Reshaping a minibinder against a DjlA N-terminal domain protein

The starting design was a 65-residue minibinder, modelled against a co-chaperone DjlA N-terminal domain-containing protein from Bacteroidales. Every statement about binding here was inferred from predicted structures, and nothing was measured.

Target sequence: MKTSTNTIASMLAAAIWADGVCAEEELIAANEVAEAFELPEDEFQAALDAALKEVENMDGESINAYLTKNAAEVDIEEIGHVYEAVMQILLSDGVLTNGEANNLLATAEALGIDIPTAVLLLCDMVKSEPELEISFEDNIED

Starting binder: SEAARFRARFYRMARGELSREERRRFFEELFESERVRREALDSLSKEELPKFFEFFLQYRAELNQ

Predicted complex (target, then binder):
Amino acid sequence: MKTSTNTIASMLAAAIWADGVCAEEELIAANEVAEAFELPEDEFQAALDAALKEVENMDGESINAYLTKNAAEVDIEEIGHVYEAVMQILLSDGVLTNGEANNLLATAEALGIDIPTAVLLLCDMVKSEPELEISFEDNIED
Amino acid sequence: SEAARFRARFYRMARGELSREERRRFFEELFESERVRREALDSLSKEELPKFFEFFLQYRAELNQ
């Protein structure tokens, strides 16, 4: 990876905490991403733990700003892979909400991905996951 | 023209004018060709793309049941 381990860990930590909940499934997915990227395990885990602690008390606007700052440090050749990694983490509990979908589009914008491309990537990811459940959490509140 | 037909069907779906089967066919046809998907999505505005994705998620949920 040309992008630093710390930048990757920070991006994944922001994704994990985007909904205000840090789930075990997301942590497991984050380590699977690190293995796929061939990141040094001890360095990644230390960076992830530090980033999770940093963002755990942030509100949504602060997490969004943190994500945007780190997204600017992602190597241009690796932007697509990083976006797919964030998608994998947010889908790791087997459920995609409309809130997570909006967060993924915001992440793509922060990475400089044009929105039609981001939507194509999301559709492909969702199509490749036949067991993924779709939840419209906001439909209960109407 | 393909983009125009896509947009016309998209707007009908947004107005609730497509049946469940018509929505299913809309997405099935769209996913037959990567080039067609790309051109179709490029024809939508930045504000329309999140709505398109919401419709895609509804379609995907209906396939599971």
């Amino acid at each position: 990876m040309k992008t630093s381990t710390n930048t990757i860990a920070s991006m994944l930590a922001a994704a994990i905490w985007a909904d205000g909940v840090c789930a075990e499934e997301e942590l497991i997915a984050a380590n699977e991403v690190a293995e796929a990227f061939e990141l040094p395990e001890d360095e990644f885990q230390a960076a992830l733990d530090a980033a999770l602690k940093e963002v755990e008390n942030m509100d949504g606007e602060s997490i969004n700003a943190y994500l945007t700052k780190n997204a600017a440090e992602v190597d241009i050749e690796e932007i697509g892979h990083v976006y797919e990694a964030v998608m994998q983490i947010l889908l790791s509990d087997g459920v995609l909400t409309n809130g997570e979908a909006n967060n993924l589009l915001a992440t793509a914008e922060a990475l400089g991905i044009d929105i039609p491309t981001a939507v194509l990537l999301l559709c492909d990811m969702v199509k490749s996951e036949p067991e993924l459940e779709i939840s419209f959490e906001d439909n209960i509140e109407d | 023209s393909e983009a125009a037909r896509f947009r016309a069907r998209f707007y009908r779906m947004a107005r609730g004018e497509l049946s469940r089967e018509e929505r299913r066919r809309f997405f099935e046809e769209l996913f037959e060709s990567e080039r067609v998907r790309r051109e179709a999505l490029d024809s939508l505005s930045k504000e329309e793309l999140p709505k398109f994705f919401e419709f895609f998620l509804q379609y995907r949920a209906e396939l599971n049941q």

Binder helix 4 lay along a largely hydrophobic stretch of the target, running from L105 and V119 past C123 and V126 to I134 and F136. Helix 3 covered target L120 and reached D114 and T117, while F31 on helix 2 met C123 and K127. Below, residues numbered up to 65 are the binder's and higher numbers are the target's. Each candidate was built from the best design so far, the incumbent, and compared with it.

1. The first candidate combined F56L and Q58S on helix 4. F56 had rested against C123 and V126, and Q58 against F136. This binder was predicted to be much looser than the starting design, which stayed the incumbent. No reliable complex emerged. Both side chains had shrunk, so lost hydrophobic coverage was a plausible cause, though neither could be blamed alone.

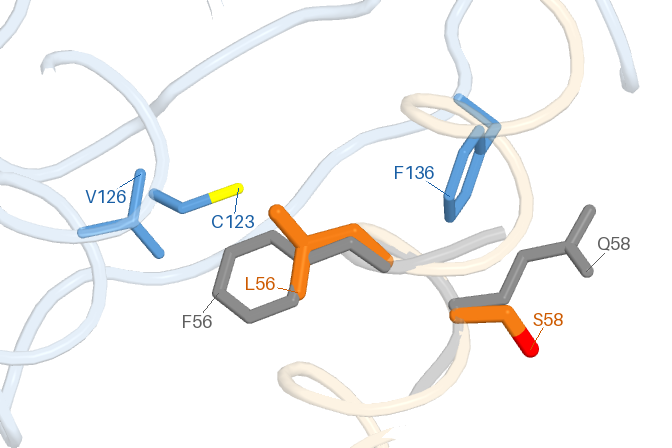
F56L and Q58S laid onto the earlier pose near target C123, V126 and F136, with old side chains gray, new ones orange and target residues blue. The close-ups each come from a single predicted structure, whose polar contacts are dashed; a bond that most other predictions lack is treated as absent in the text.

2. P50E replaced a helix 4 proline that leaned on L105. Were the binder to take it on, the predicted result would be an improvement in binding, and it became the incumbent. E50 only grazed L105. F56 gained K127, while L41 lost V119 and L57 lost L96 and V126. These contacts hardly explained the gain. Proline lacks the amide hydrogen for helical hydrogen bonding, so removing it may have steadied the helix.

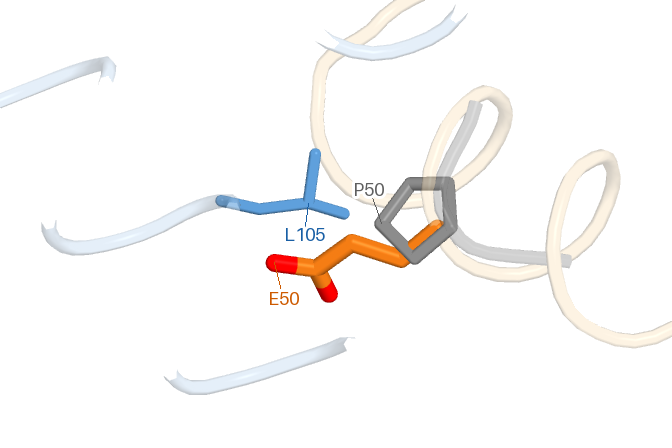
P50E beside target L105.

3. Next came E50D and F52L. E50 had brushed L105, and F52 had sat against V119. Set against the incumbent, this variant was predicted to be a far weaker binder and was dropped. It had no dependable pose. Aspartate favors helices less than glutamate, and leucine covers less surface than phenylalanine, so either could have contributed.

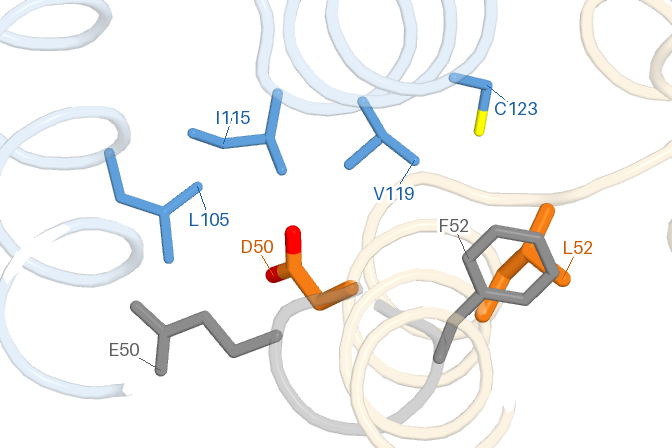
F52L and E50D with target L105, I115, V119 and C123.

4. L41R on helix 3 was paired with E54D on helix 4. L41 had contacted L120, and E54 had skimmed F136. The prediction was for a much looser binder, so the incumbent stood. The model could not place it with confidence. A charge on the nonpolar patch around L120 may have been costly, as may an aspartate in mid-helix.

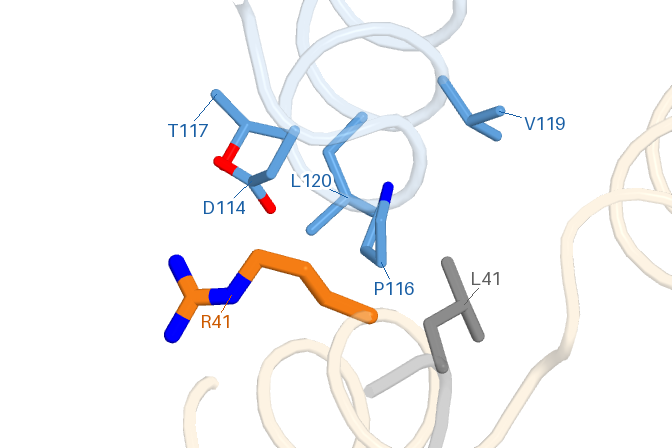
L41R laid onto the earlier pose near target D114, P116, T117, V119 and L120.

5. This candidate carried F53V and A61K. F53 had spanned A101, V119, L122 and C123, and A61 had touched I134. Adopting the pair was predicted to improve binding, and both were carried forward. V53 kept only V119, K61 reached I134 and F136, and L49 gained V119. The smaller residue may have let the helix settle, or lysine's long aliphatic stem may have usefully covered the target's I134 region. The candidate did not separate those effects.

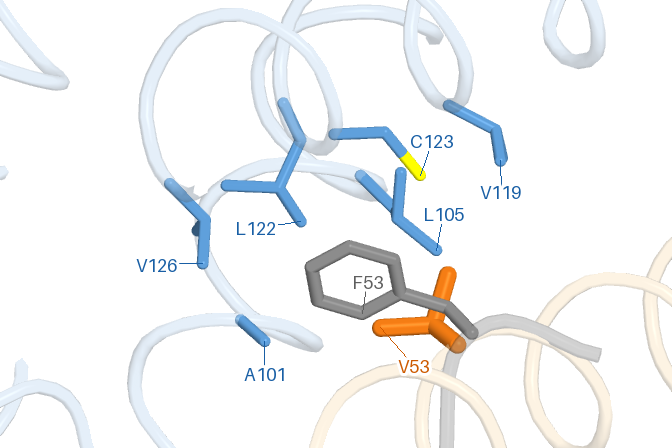
F53V among target A101, L105, V119, L122, C123 and V126.

6. E50L came with V53F, which restored the original ring. E50 had been at the fringe of L105, and V53 against V119. The variant was predicted to be a weaker binder than the incumbent and was not kept. L50 met A101 and L105, and F53 met L122, C123 and V126. K46 gained L105 and E54 gained F136, but F31 lost C123, L49 lost V119, and K46 lost its close packing with E109. The added bulk seemed to shift the binder at the expense of existing contacts.

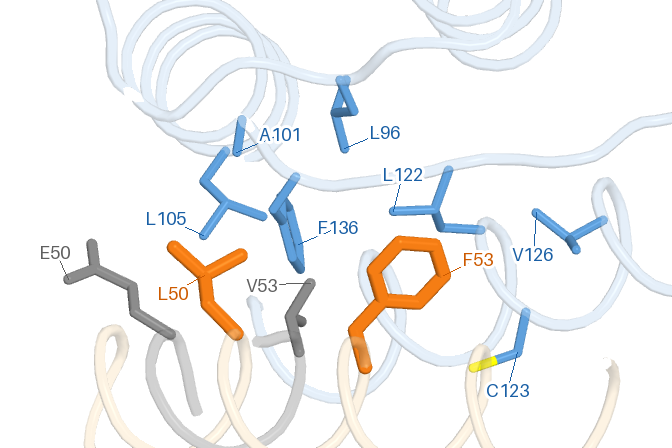
V53F and E50L with target L96, A101, L105, L122, C123, V126 and F136.

7. L41I and V53P changed two residues bordering V119, with L41 also lying against L120. This binder was expected to be far looser, and the incumbent remained. No trustworthy pose was found. A proline well inside helix 4 was the obvious suspect, although isoleucine's branching might also have fitted poorly.

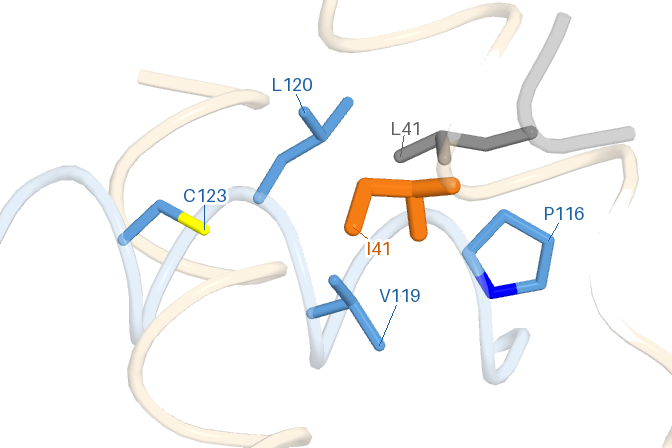
L41I laid onto the earlier pose near target P116, V119, L120 and C123.

8. R37F stood alone, replacing a helix 3 arginine that lay across L120. Taking it on would, by the prediction, bring a large loss of binding, so R37 stayed. The complex was no longer confidently modelled. Arginine can lay its flexible stem on a leucine while keeping its charge in water, which a rigid ring presumably could not imitate.

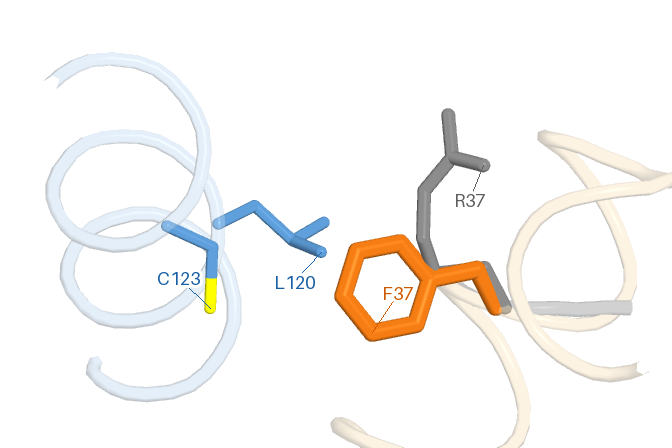
R37F laid onto the earlier pose near target L120 and C123.

9. K46R altered the helix 4 lysine that formed a salt bridge with E109. The variant was predicted to be an equivalent binder, and the incumbent kept its lysine. R46 preserved the bridge and also touched I115. Either long, positive side chain apparently served.

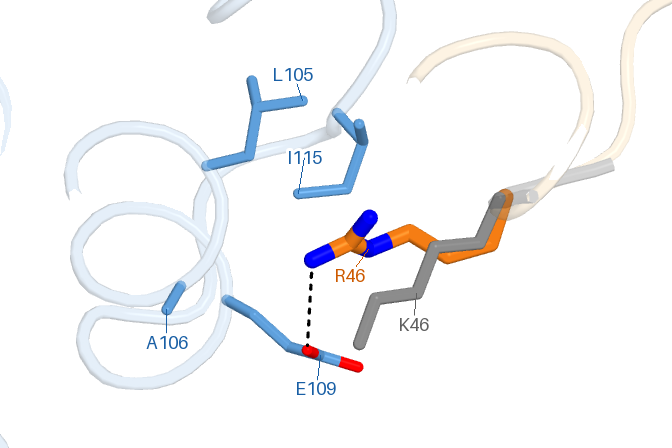
K46R with target L105, A106, E109 and I115.

10. R38N and L57Q were tried together. R38 had made a salt bridge with D114 and a hydrogen bond to T117, while L57 had nestled against I134 and F136. The binder was predicted to be much looser and was discarded. It gave no credible docking. Asparagine lacks arginine's charge and reach, and glutamine put a polar group on a hydrophobic site, so either might have been enough.

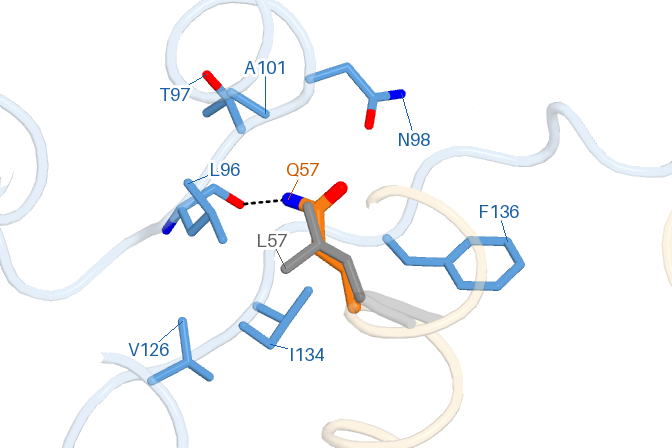
L57Q with target L96, T97, N98, A101, V126, I134 and F136.

11. E50Y and N64Q changed two lightly engaged residues, E50 near L105 and N64 near L132. Were the binder to adopt both, binding was predicted to improve, and this became the incumbent. Y50 lay against N102 and L105 and hydrogen-bonded to the A106 backbone. The longer Q64 reached the L132 backbone. V53 also gained L105, and R60 a hydrogen bond to the V126 backbone. Better anchoring toward both ends of helix 4 was a reasonable reading, though the credit could not be divided.

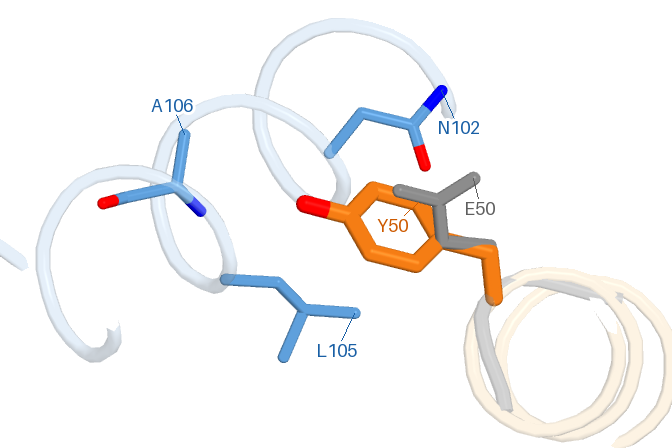
E50Y beside target N102, L105 and A106.

12. L49M and L57W replaced two helix 4 leucines. L49 had covered I115, P116 and V119, and L57 had covered L96, I134 and F136. Against the incumbent, the variant was predicted to be a far weaker binder and was set aside. M49 lost P116. W57 left L96 and F136, lying against V126, E133 and I134 and bonding to the L132 backbone. Y50's bond to A106, R60's bond to P130 and V53's contact with L105 all disappeared. Tryptophan may have been too large for the leucine's site, though methionine could have shared the blame.

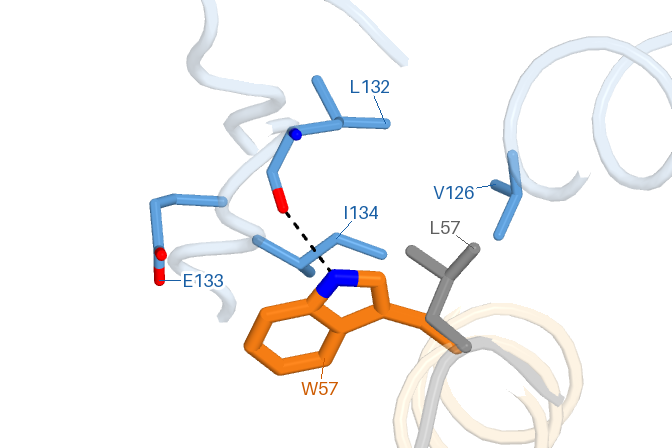
L57W near target V126, L132, E133 and I134, with the old binder laid onto the new pose.

13. F31Y was combined with E54R. F31 had touched C123 from helix 2, and E54 had only glanced off F136. This binder was predicted to be on par with the incumbent, so neither substitution was kept. Y31 moved to K127, R54 reached N98 and F136, and R38 gained L120. Both positions seemed to be on the rim, where contacts could change with little net effect.

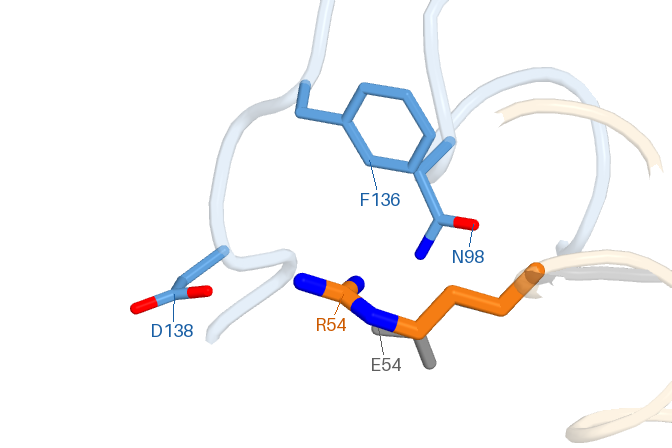
E54R with target N98, F136 and D138.

14. L49A and V53L moved bulk one turn along helix 4. L49 had met I115, P116 and V119, and V53 had met L105 and V119. The predicted result of taking them on was a large loss of binding, and the incumbent held. No convincing pose remained. Alanine probably left a hydrophobic gap, and leucine may have crowded position 53.

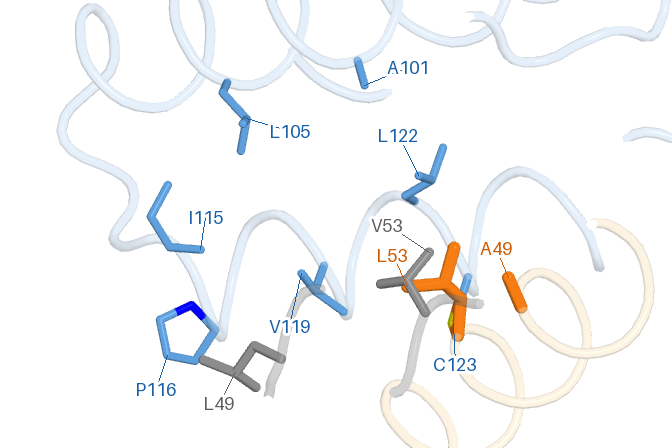
V53L and L49A with target A101, L105, I115, P116, V119, L122 and C123.

15. D42F and L57V came next. D42 had sat near the like-charged D114, and L57 against L96, I134 and F136. The variant was predicted to bind far more weakly than the incumbent and was passed over. F42 settled on P116, and V57 kept the leucine's partners. However, R38 lost both D114 and T117, and Y50 lost its bond to A106. The new ring may have displaced helix 3, costing more than relief of the repulsion gained, though the shorter valine could also have hurt.

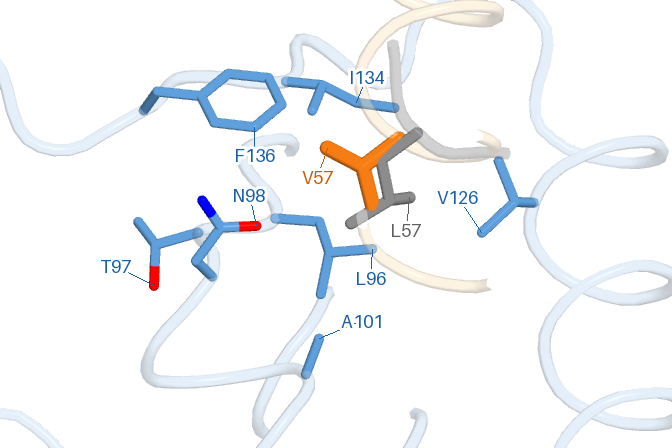
L57V with target L96, T97, N98, A101, V126, I134 and F136.

16. Y50Q removed the ring that contacted N102 and L105 and bonded to the A106 backbone. The binder was expected to be about as tight as the incumbent, which retained Y50. Q50 only skimmed N102 and L105, and V53 lost L105. The tyrosine's contacts therefore appeared dispensable, at least with a neutral, helix-friendly replacement.

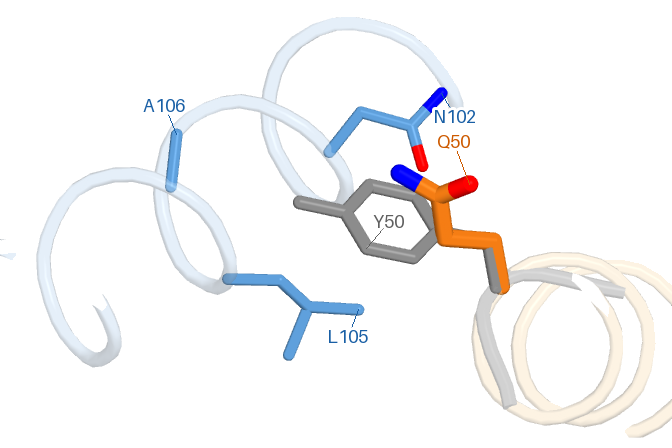
Y50Q beside target N102, L105 and A106.

17. Q64R replaced the glutamine bonded to the L132 backbone. Adopting it was predicted to leave binding essentially unchanged, so Q64 stayed. R64 found no lasting partner, while R60 gained contact with P130. This hydrogen bond at the helix end seemed optional too, leaving the source of the gain in candidate 11 unsettled.

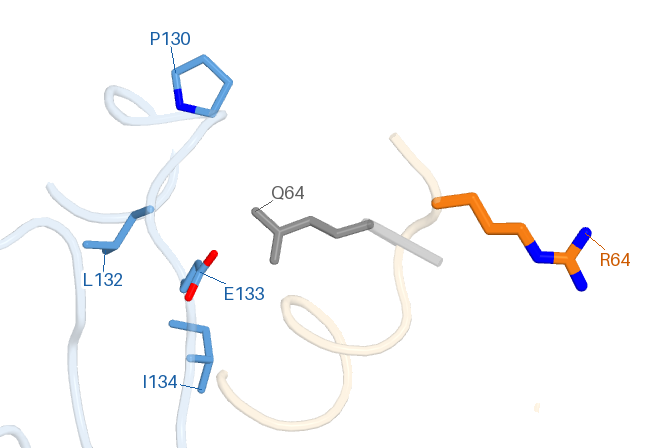
Q64R with target P130, L132, E133 and I134.

18. F31S and L41E replaced hydrophobic residues that had touched C123 and L120, respectively. Set against the incumbent, the variant was predicted to be a much weaker binder and was dropped. S31 made only faint contact with L120 and K127. E41 lay against P116 and close to the negative D114, while D42 was no longer near D114. Lost nonpolar cover and a newly placed repulsion were both plausible causes.

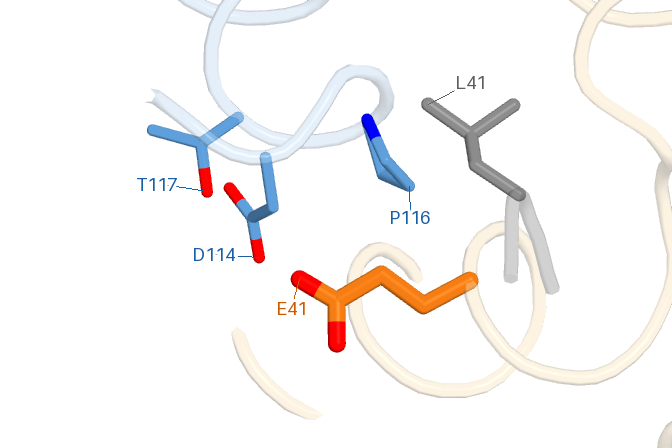
L41E near target D114, P116 and T117, with the old binder laid onto the new pose.

19. Y50K was paired with F56M. Y50 had engaged N102, L105 and the A106 backbone, and F56 had covered C123, V126 and K127. The binder was predicted to be far looser, and the incumbent remained. K50 scarcely reached L105, and M56 exchanged K127 for L122. V53 lost L105, while R38 gained L120 and R60 gained P130. Because glutamine had been tolerated at 50, losing the F56 ring looked the likelier cause, but lysine's charge could not be excluded.

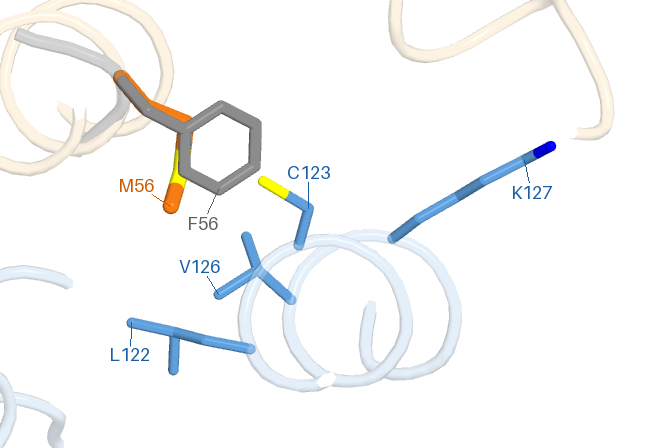
F56M with target L122, C123, V126 and K127.

The best design overall was candidate 11, carrying P50Y, F53V, A61K and N64Q. It was predicted to bind far better than the start, with a confidently modelled interface.

Final binder: SEAARFRARFYRMARGELSREERRRFFEELFESERVRREALDSLSKEELYKFVEFFLQYRKELQQ

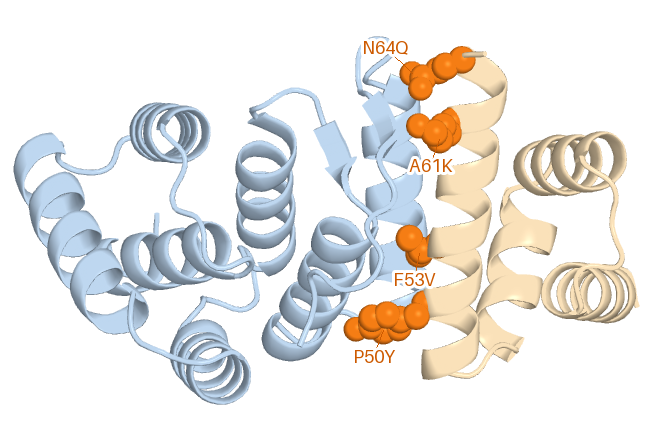
The whole final complex, with the target pale blue, the binder pale orange and side chains that differ from the start as orange spheres.

For this target, the predictions favored a well-fitted hydrophobic face on helix 4. That meant L49 against I115, P116 and V119, F52 and a small V53 by V119, an aromatic F56 over C123 and V126, and L57 against L96, I134 and F136. Helix 3 did best with L41 and the stem of R37 on L120, and an aromatic residue at 31 suited the nearby edge. Most of this evidence came from paired substitutions, so individual roles remained inferences.

Around that face, the predictions favored long, positive side chains: R38 for D114 and T117, lysine or arginine at 46 for E109, R60 for the backbone from V126 to L132, and K61 over I134 and F136. Position 50 accepted tyrosine or glutamine, and 64 glutamine or arginine. They argued against proline within helix 4, a phenyl ring at 37, charge at 41, extra bulk at 53, resizing L57 and shrinking L49 or F56.